Q: The target is an anti-sigma factor antagonist from Paenibacillus.

Target sequence: MDAMKFQVTVQTTPGGYVVSLSGELDLGSADMLRHQTEALASDVTTPLTLDMRELAYIDSTGIGVIVALLKMRQASGLGIQVQHVPPKIKRLFDMTGLTRFLTFAASGSAAESGGASSSPPSKEDKV

Starting minibinder sequence: SRDEIILDNLDKLLRLMRKLKKQIMKIAKKIKGKKARAKAVEKAIKPSQKIIKKFVRKNPPALSAKAIANKLRKTVNHVVARYEAAN

Computed backbone of the complex, before any changes:
Amino acid sequence: MDAMKFQVTVQTTPGGYVVSLSGELDLGSADMLRHQTEALASDVTTPLTLDMRELAYIDSTGIGVIVALLKMRQASGLGIQVQHVPPKIKRLFDMTGLTRFLTFAASGSAAESGGASSSPPSKEDKV
Amino acid sequence: SRDEIILDNLDKLLRLMRKLKKQIMKIAKKIKGKKARAKAVEKAIKPSQKIIKKFVRKNPPALSAKAIANKLRKTVNHVVARYEAAN
Repeated sequence: MDAMKFQVTVQTTPGGYVVSLSGELDLGSADMLRHQTEALASDVTTPLTLDMRELAYIDSTGIGVIVALLKMRQASGLGIQVQHVPPKIKRLFDMTGLTRFLTFAASGSAAESGGASSSPPSKEDKV
Repeated sequence: SRDEIILDNLDKLLRLMRKLKKQIMKIAKKIKGKKARAKAVEKAIKPSQKIIKKFVRKNPPALSAKAIANKLRKTVNHVVARYEAAN
């Protein structure tokens, strides 16, 4: 189970499916993601969000999975949302032209950082 | 629509790149000996590089297929360098 194990966790929420990705999404792990998400993407009445907070790496093979999911949802118009996209991965989305086909859920702060910055007290330093 | 064409072209390019990576990994696992492996990888890479270059040229860079082709080129060069260092 060593370093860089890719994992996929699926949560069903009132807002739709949230698929959390962690580790490295590449040739060795892309088939697992494809298998875990195909049925979700084919449910074209339910929003699908990819959470990338813990995603350490993605390559062209991983992007290919995302494109395949987008094509499955093309007729319904729902597309795919992404959230917590690390800067390096966002740049790769921009460079490949994928960004225009995705909806980025964090137009505001992503959930206000869980709301607490853990600080008990004050607001602006909101520690 | 134009967005549908762009997405389809990106999909086609990514499928080609995935196929190429699978072929490279298969060669890297099967062939023992640094020189034979490097030669086999070089032979396998060259047609795909040609196809990717042609695809980018024919599909004006509305899609950044050029960026994808460049990333593939970097991956290919890294693999080749690894095998050439063996011989």

All structures here are computed models, and all binding outcomes are predictions drawn from them, not measurements.

With the starting binder as the reference, what is the verdict on A67M?

A: Neutral; predicted binding is about flat. Ala67, in the binder's third helix, rests against target Met95, and the longer methionine finds no additional partner. The reference stays.

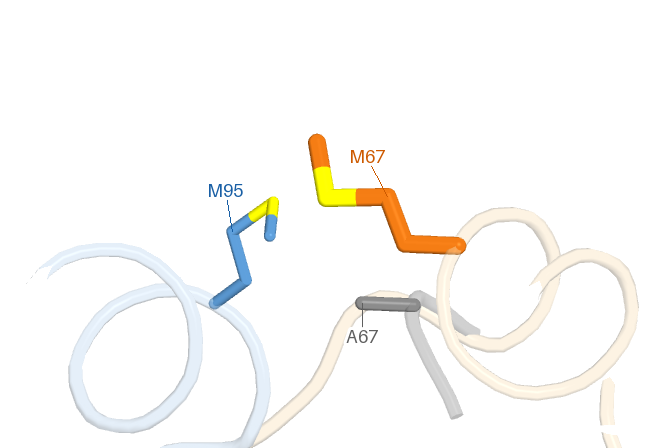
A67M beside target Met95, with the old side chain gray, the new one orange and the target residue blue. Here and below, any dashes link polar atoms that lie close in one sampled model; the text follows the consensus of the predictions, so the two can differ.

Q: Is the mutant with E4Y and L7Q a better binder than the reference?

A: No, it is predicted to be poorer. In the binder's first helix, Glu4 only grazes target Gln74, but Leu7 nestles among target Val67, Leu70, Lys71 and Phe101. The mutant cannot be placed reliably on the target. A polar glutamine in that greasy patch is the likelier cause, though the two substitutions are not separated.

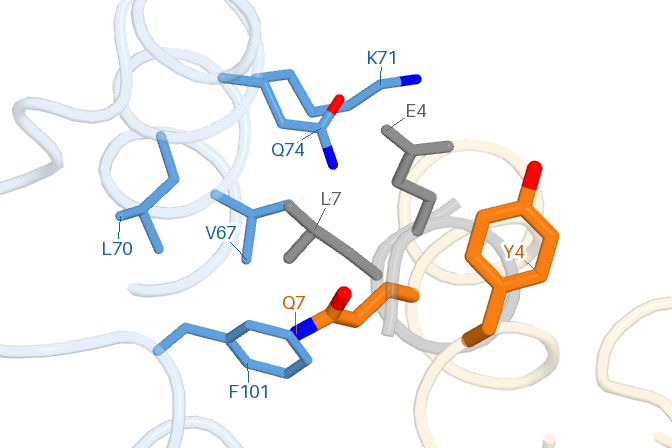
L7Q and E4Y laid onto the reference pose, with target Val67, Leu70, Lys71, Gln74 and Phe101.

Q: True or false: L7K with K21I would boost affinity.

A: False; predicted affinity goes down. The binder trades Leu7 for a charged residue near target Lys71, and gives up the salt bridge from its own Lys21 to target Asp59. Either could hurt, and no dependable pose emerges to show the new contacts.

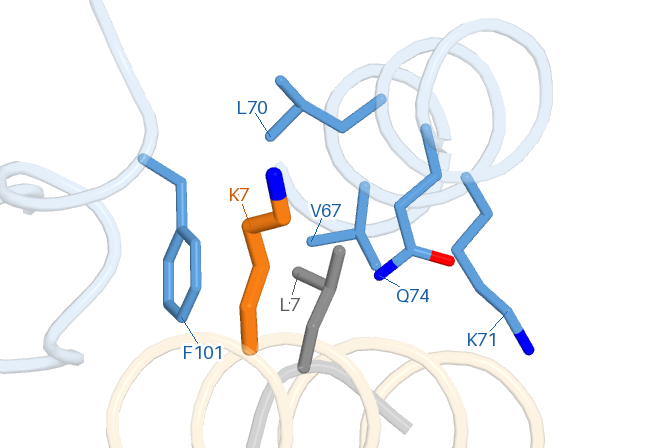
L7K overlaid on the reference pose, with target Val67, Leu70, Lys71, Gln74 and Phe101.

Q: Does L14E with L63G help or hurt?

A: It hurts predicted binding. Binder Leu14 lies against Ser60, Ile63, Gly64 and Val67 on a target helix, while Leu63, in a binder loop, just brushes target Thr96 and Gly97. The mutant's placement is uncertain. Burying a charge at position 14 is probably costly, and glycine may also loosen the loop.

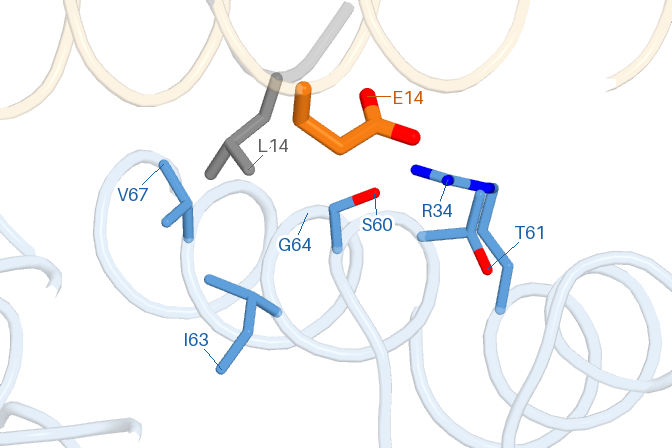
L14E with target residues including Ser60, Ile63, Gly64 and Val67.

Q: Would one expect the mutant with L10G and M25I to bind less well than the reference?

A: Yes, weaker binding is expected. Binder Leu10 contacts target Val67 and Leu98, whereas binder Met25 hardly reaches target Leu27. Glycine removes the hydrophobic side chain and tends to destabilize helices, so L10G is the stronger suspect, but this double mutant has no trustworthy pose to examine.

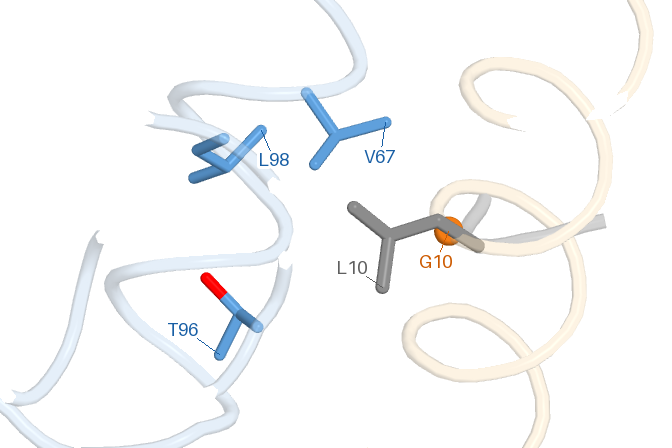
L10G with target Val67, Thr96 and Leu98.

Q: Does L7Y alone make this a better binder?

A: No, a worse one by prediction. The model no longer settles on a binding arrangement. Tyrosine is bulkier than leucine and has a polar tip, so it may fit poorly among target Val67, Leu70, Lys71 and Phe101. Together with the glutamine and lysine mutants, this suggests the site prefers a medium-sized aliphatic side chain.

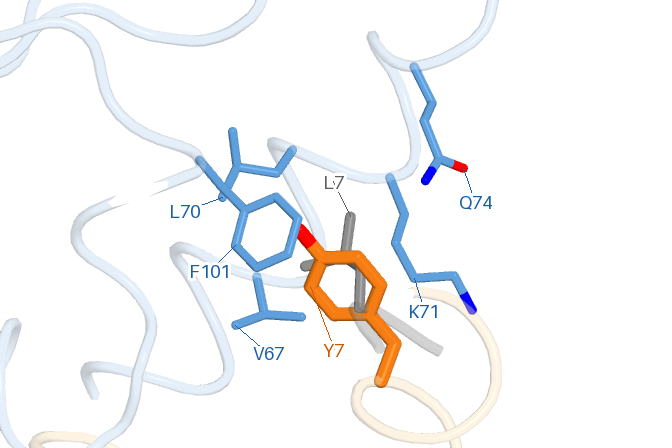
L7Y superimposed on the reference pose, with target Val67, Leu70, Lys71, Gln74 and Phe101.

Q: What verdict would you give D11P?

A: Unfavorable; computed binding goes down. Binder Asp11 touches target Val67 and forms a salt bridge with target Lys71. Proline cannot make that bridge and probably distorts the first helix between Leu10 and Leu14, which may explain why the mutant has no well-defined pose.

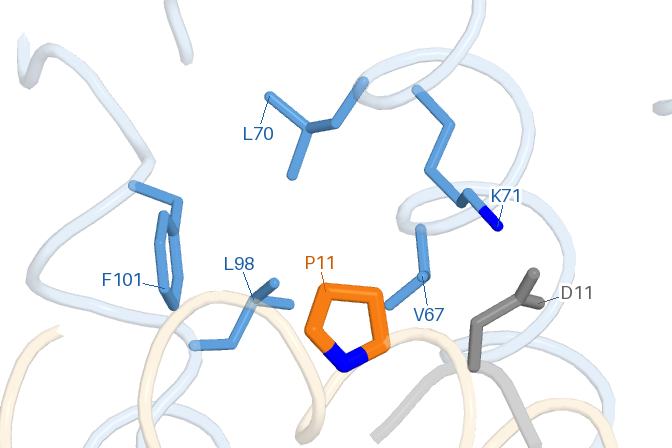
D11P laid onto the reference pose, with target Val67, Leu70, Lys71, Leu98 and Phe101.

Q: Is the version with K21S and I68R a better binder than the reference?

A: No, they are predicted to be on par. Binder Ser21 touches target Leu27 but lacks lysine's salt bridge to target Asp59. Binder Ile68 has no consistent partner, whereas Arg68 leans on target Thr96 and hydrogen-bonds to its backbone. Elsewhere, binder Arg82 gains a salt bridge to target Glu24, while binder Arg18 and Lys22 lose touch with target Thr61 and Leu27, respectively. Gains and losses may cancel. The starting design remains the reference.

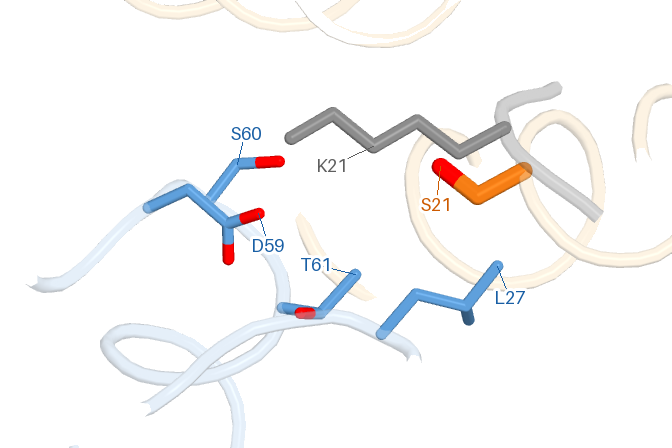
K21S with target Leu27, Asp59, Ser60 and Thr61.

Q: True or false: D3S with A67K would raise affinity.

A: True, predicted affinity rises sharply. The substituted residues' own contacts do not explain it. Binder Asp3 has a salt bridge to target Arg100 and rests on target Phe101, while Ser3 merely skims Phe101. Binder Lys67 touches target Met95 less than alanine does.

The gains appear elsewhere: binder Lys21 hydrogen-bonds to target Thr61, and binder Lys71 settles against target Leu92 and Met95. The binder may sit a little differently, but neither substitution can be credited alone. Both carry forward in the new reference.

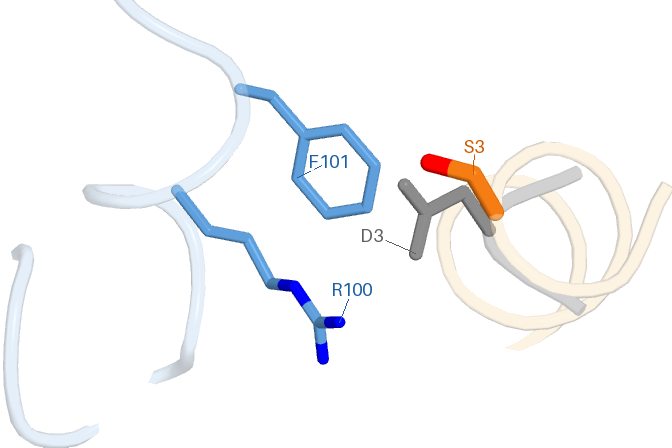
D3S with target Arg100 and Phe101.

Q: Does V79Q help or hurt?

A: It helps predicted binding greatly. Val79, in the binder's third helix, contacts only target Leu27. Glutamine keeps that contact, reaches target Asp26 and hydrogen-bonds to the Leu27 backbone. Nearby, binder Thr75 gains a hydrogen bond to target Asp59, and binder His78 gains one to target Asp26. A longer, polar side chain seems to suit this target loop, whose backbone offers bonding partners that valine's side chain cannot use. This mutant becomes the reference.

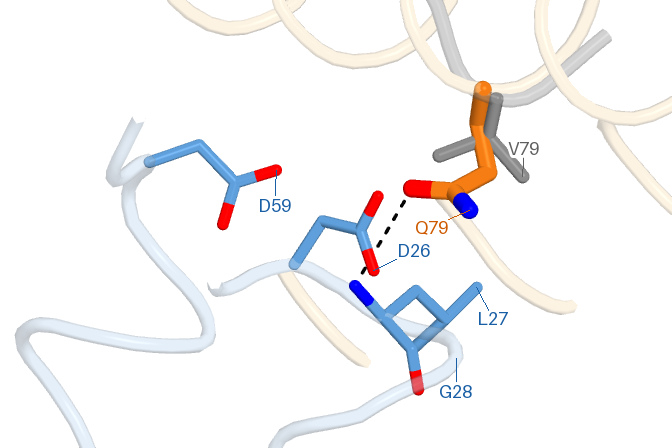
V79Q with target Asp26, Leu27, Gly28 and Asp59.

Q: Would one anticipate weaker binding from L10Y with K21E?

A: Yes, much weaker binding is predicted. In the reference, binder Lys21 pairs with target Asp59, hydrogen-bonds to Ser60 and Thr61, and touches Leu27. Glu21 holds none of these, plausibly because Asp59 repels it. Binder Tyr10 keeps leucine's contacts with target Val67 and Thr96, trades Leu98 for Ile63, and bonds to the Thr96 backbone. Binder Lys71, Thr75 and His78 also lose contacts. The charge reversal looks the more damaging, though tyrosine's bulk may contribute.

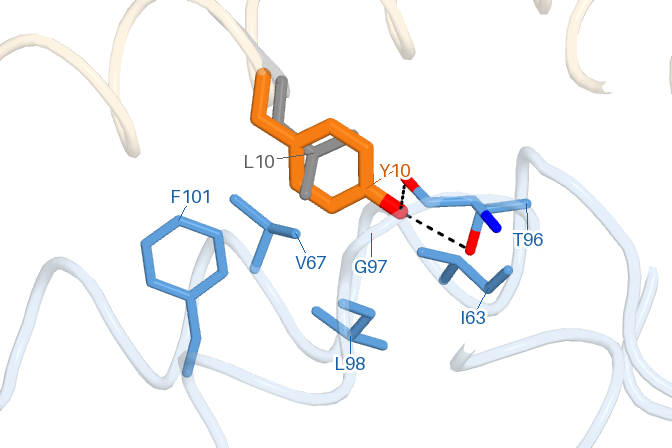
L10Y with target Ile63, Val67, Thr96, Gly97, Leu98 and Phe101.

Q: Does T75K make this a better binder?

A: No, it is predicted to be far worse. Binder Thr75 hydrogen-bonds to target Asp59. Lysine might seem a natural partner for that acid, yet it forms no salt bridge and only grazes target Tyr57 and Ile58. Binder Leu14 loses target Gly64 and Val67, and binder Met17 loses target Ser60, although the backbone of binder Ser3 gains a hydrogen bond to target Gln74. Such distant changes suggest that lysine fits badly and shifts the whole binder.

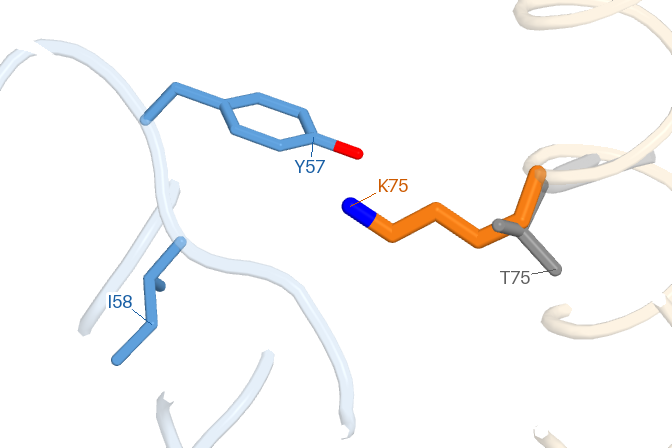
T75K with target Tyr57 and Ile58, the reference binder laid onto the mutant's pose.

Q: What is the verdict on K74F with R82K?

A: Neutral; modeled binding is about level. Binder Phe74 lies against target Tyr57, which Lys74 scarcely reaches. Binder Lys82 keeps arginine's salt bridge to target Glu24 and adds one to Asp26. However, binder Thr75 and His78 lose their hydrogen bonds to target Asp59 and Asp26, perhaps offsetting the gains. Neither substitution is kept.

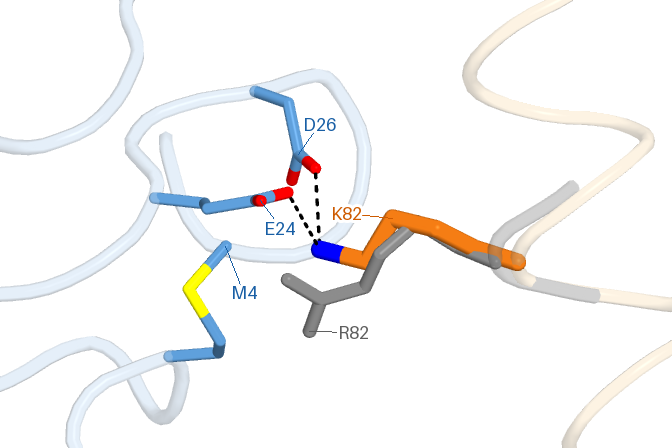
R82K with target Met4, Glu24 and Asp26.

Q: Does the mutant with K71Q and H78R bind better than the reference?

A: No, the predictions put them on par. Binder Gln71 covers target Leu92 and Met95 as lysine does, so that contact seems not to need a charge. Binder Arg78 turns histidine's hydrogen bonds with target Glu24 and Asp26 into salt bridges and still touches Tyr57. Possibly balancing this, binder Gln79 lets go of target Leu27, and binder Thr75 loses its bond to target Asp59. The reference is unchanged.

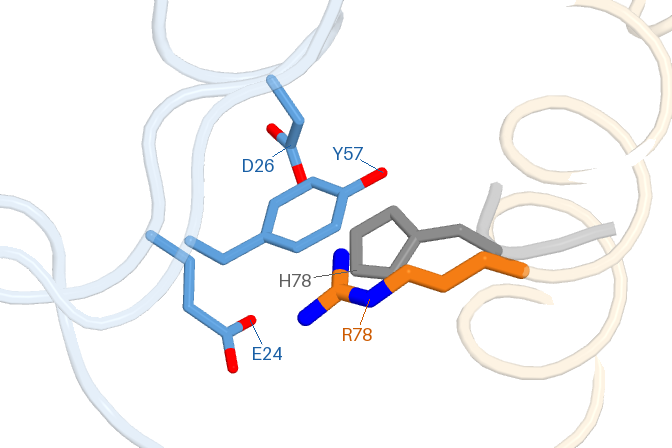
H78R with target Glu24, Asp26 and Tyr57.

Q: True or false: I6R would boost affinity.

A: False; predicted affinity falls steeply. Ile6, in the binder's first helix, sits against target Phe101. Arginine leaves that ring and ends up beside target Arg100. Exchanging a hydrophobic contact for two neighboring positive charges probably accounts for the drop.

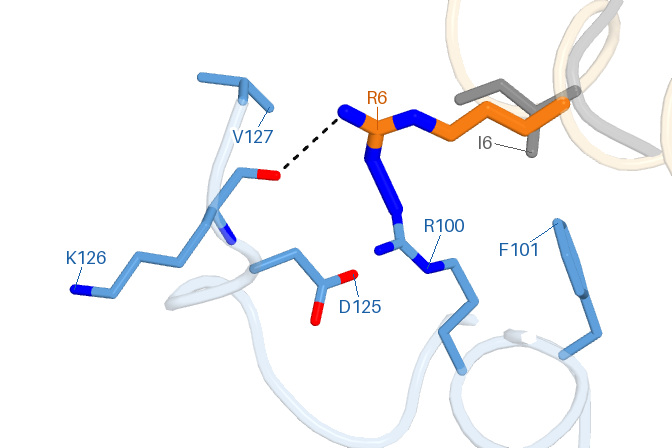
I6R with target residues including Arg100 and Phe101.

Q: Does T75E help or hurt?

A: It helps, according to the prediction. Binder Thr75 bonds to target Asp59, whereas Glu75 stays against Asp59 and reaches target Ser60, hydrogen-bonding to both its side chain and its backbone. Ser60 lies at the start of a helix, where free backbone NH groups generally welcome a carboxylate, which could also explain why lysine fares badly. These bonds apparently outweigh the like charge of Asp59 and the lost contact between binder His78 and target Asp26. The substitution is kept.

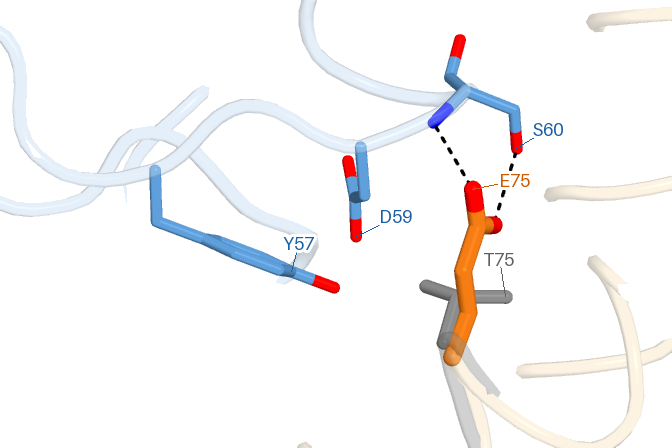
T75E with target Tyr57, Asp59 and Ser60.

Q: Which design ranks best overall?

A: The one carrying D3S, A67K, T75E and V79Q, which is predicted to bind far better than the start and has a confidently modeled interface.

Its sequence: SRSEIILDNLDKLLRLMRKLKKQIMKIAKKIKGKKARAKAVEKAIKPSQKIIKKFVRKNPPALSAKKIANKLRKEVNHQVARYEAAN

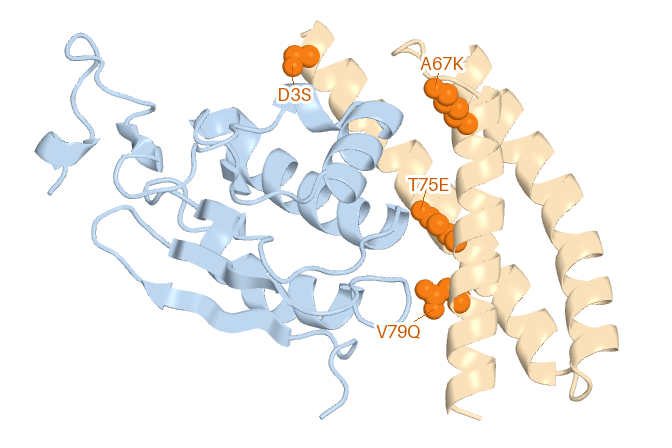
The final complex, with the target pale blue, the binder pale orange and the side chains from D3S, A67K, T75E and V79Q as orange spheres.

Q: What does this target want from a binder?

A: On the binder's first helix, the predictions favor an aliphatic stripe of Ile6, Leu7, Leu10 and Leu14, covering the target's Ile63, Val67, Leu70, Leu98 and Phe101. Complementary charges flank it: binder Asp8 and Asp11 meet target Lys71, and binder Lys21 meets target Asp59, Ser60 and Thr61.

On the third helix, they favor polar side chains long enough to reach the target, with Glu75 bonding to target Ser60 and Gln79 lying against target Asp26 and Leu27, although its backbone bond is absent from the final model. Binder positions 78 and 82 suit hydrogen-bond donors or positive charges facing target Glu24 and Asp26, while 67, 68 and 71 cover the area around target Met95 and appear more tolerant. Binder Ser3 and Lys67 are favored as a pair.

The predictions argue against polar or oversized residues at binder position 7, proline at 11, arginine at 6 and lysine at 75. Less certainly, since they come from double mutants, they also disfavor glycine at 10 and glutamate at 14 or 21. Nearby charge alone is a poor guide, because added salt bridges can leave predicted binding flat when neighboring contacts slip.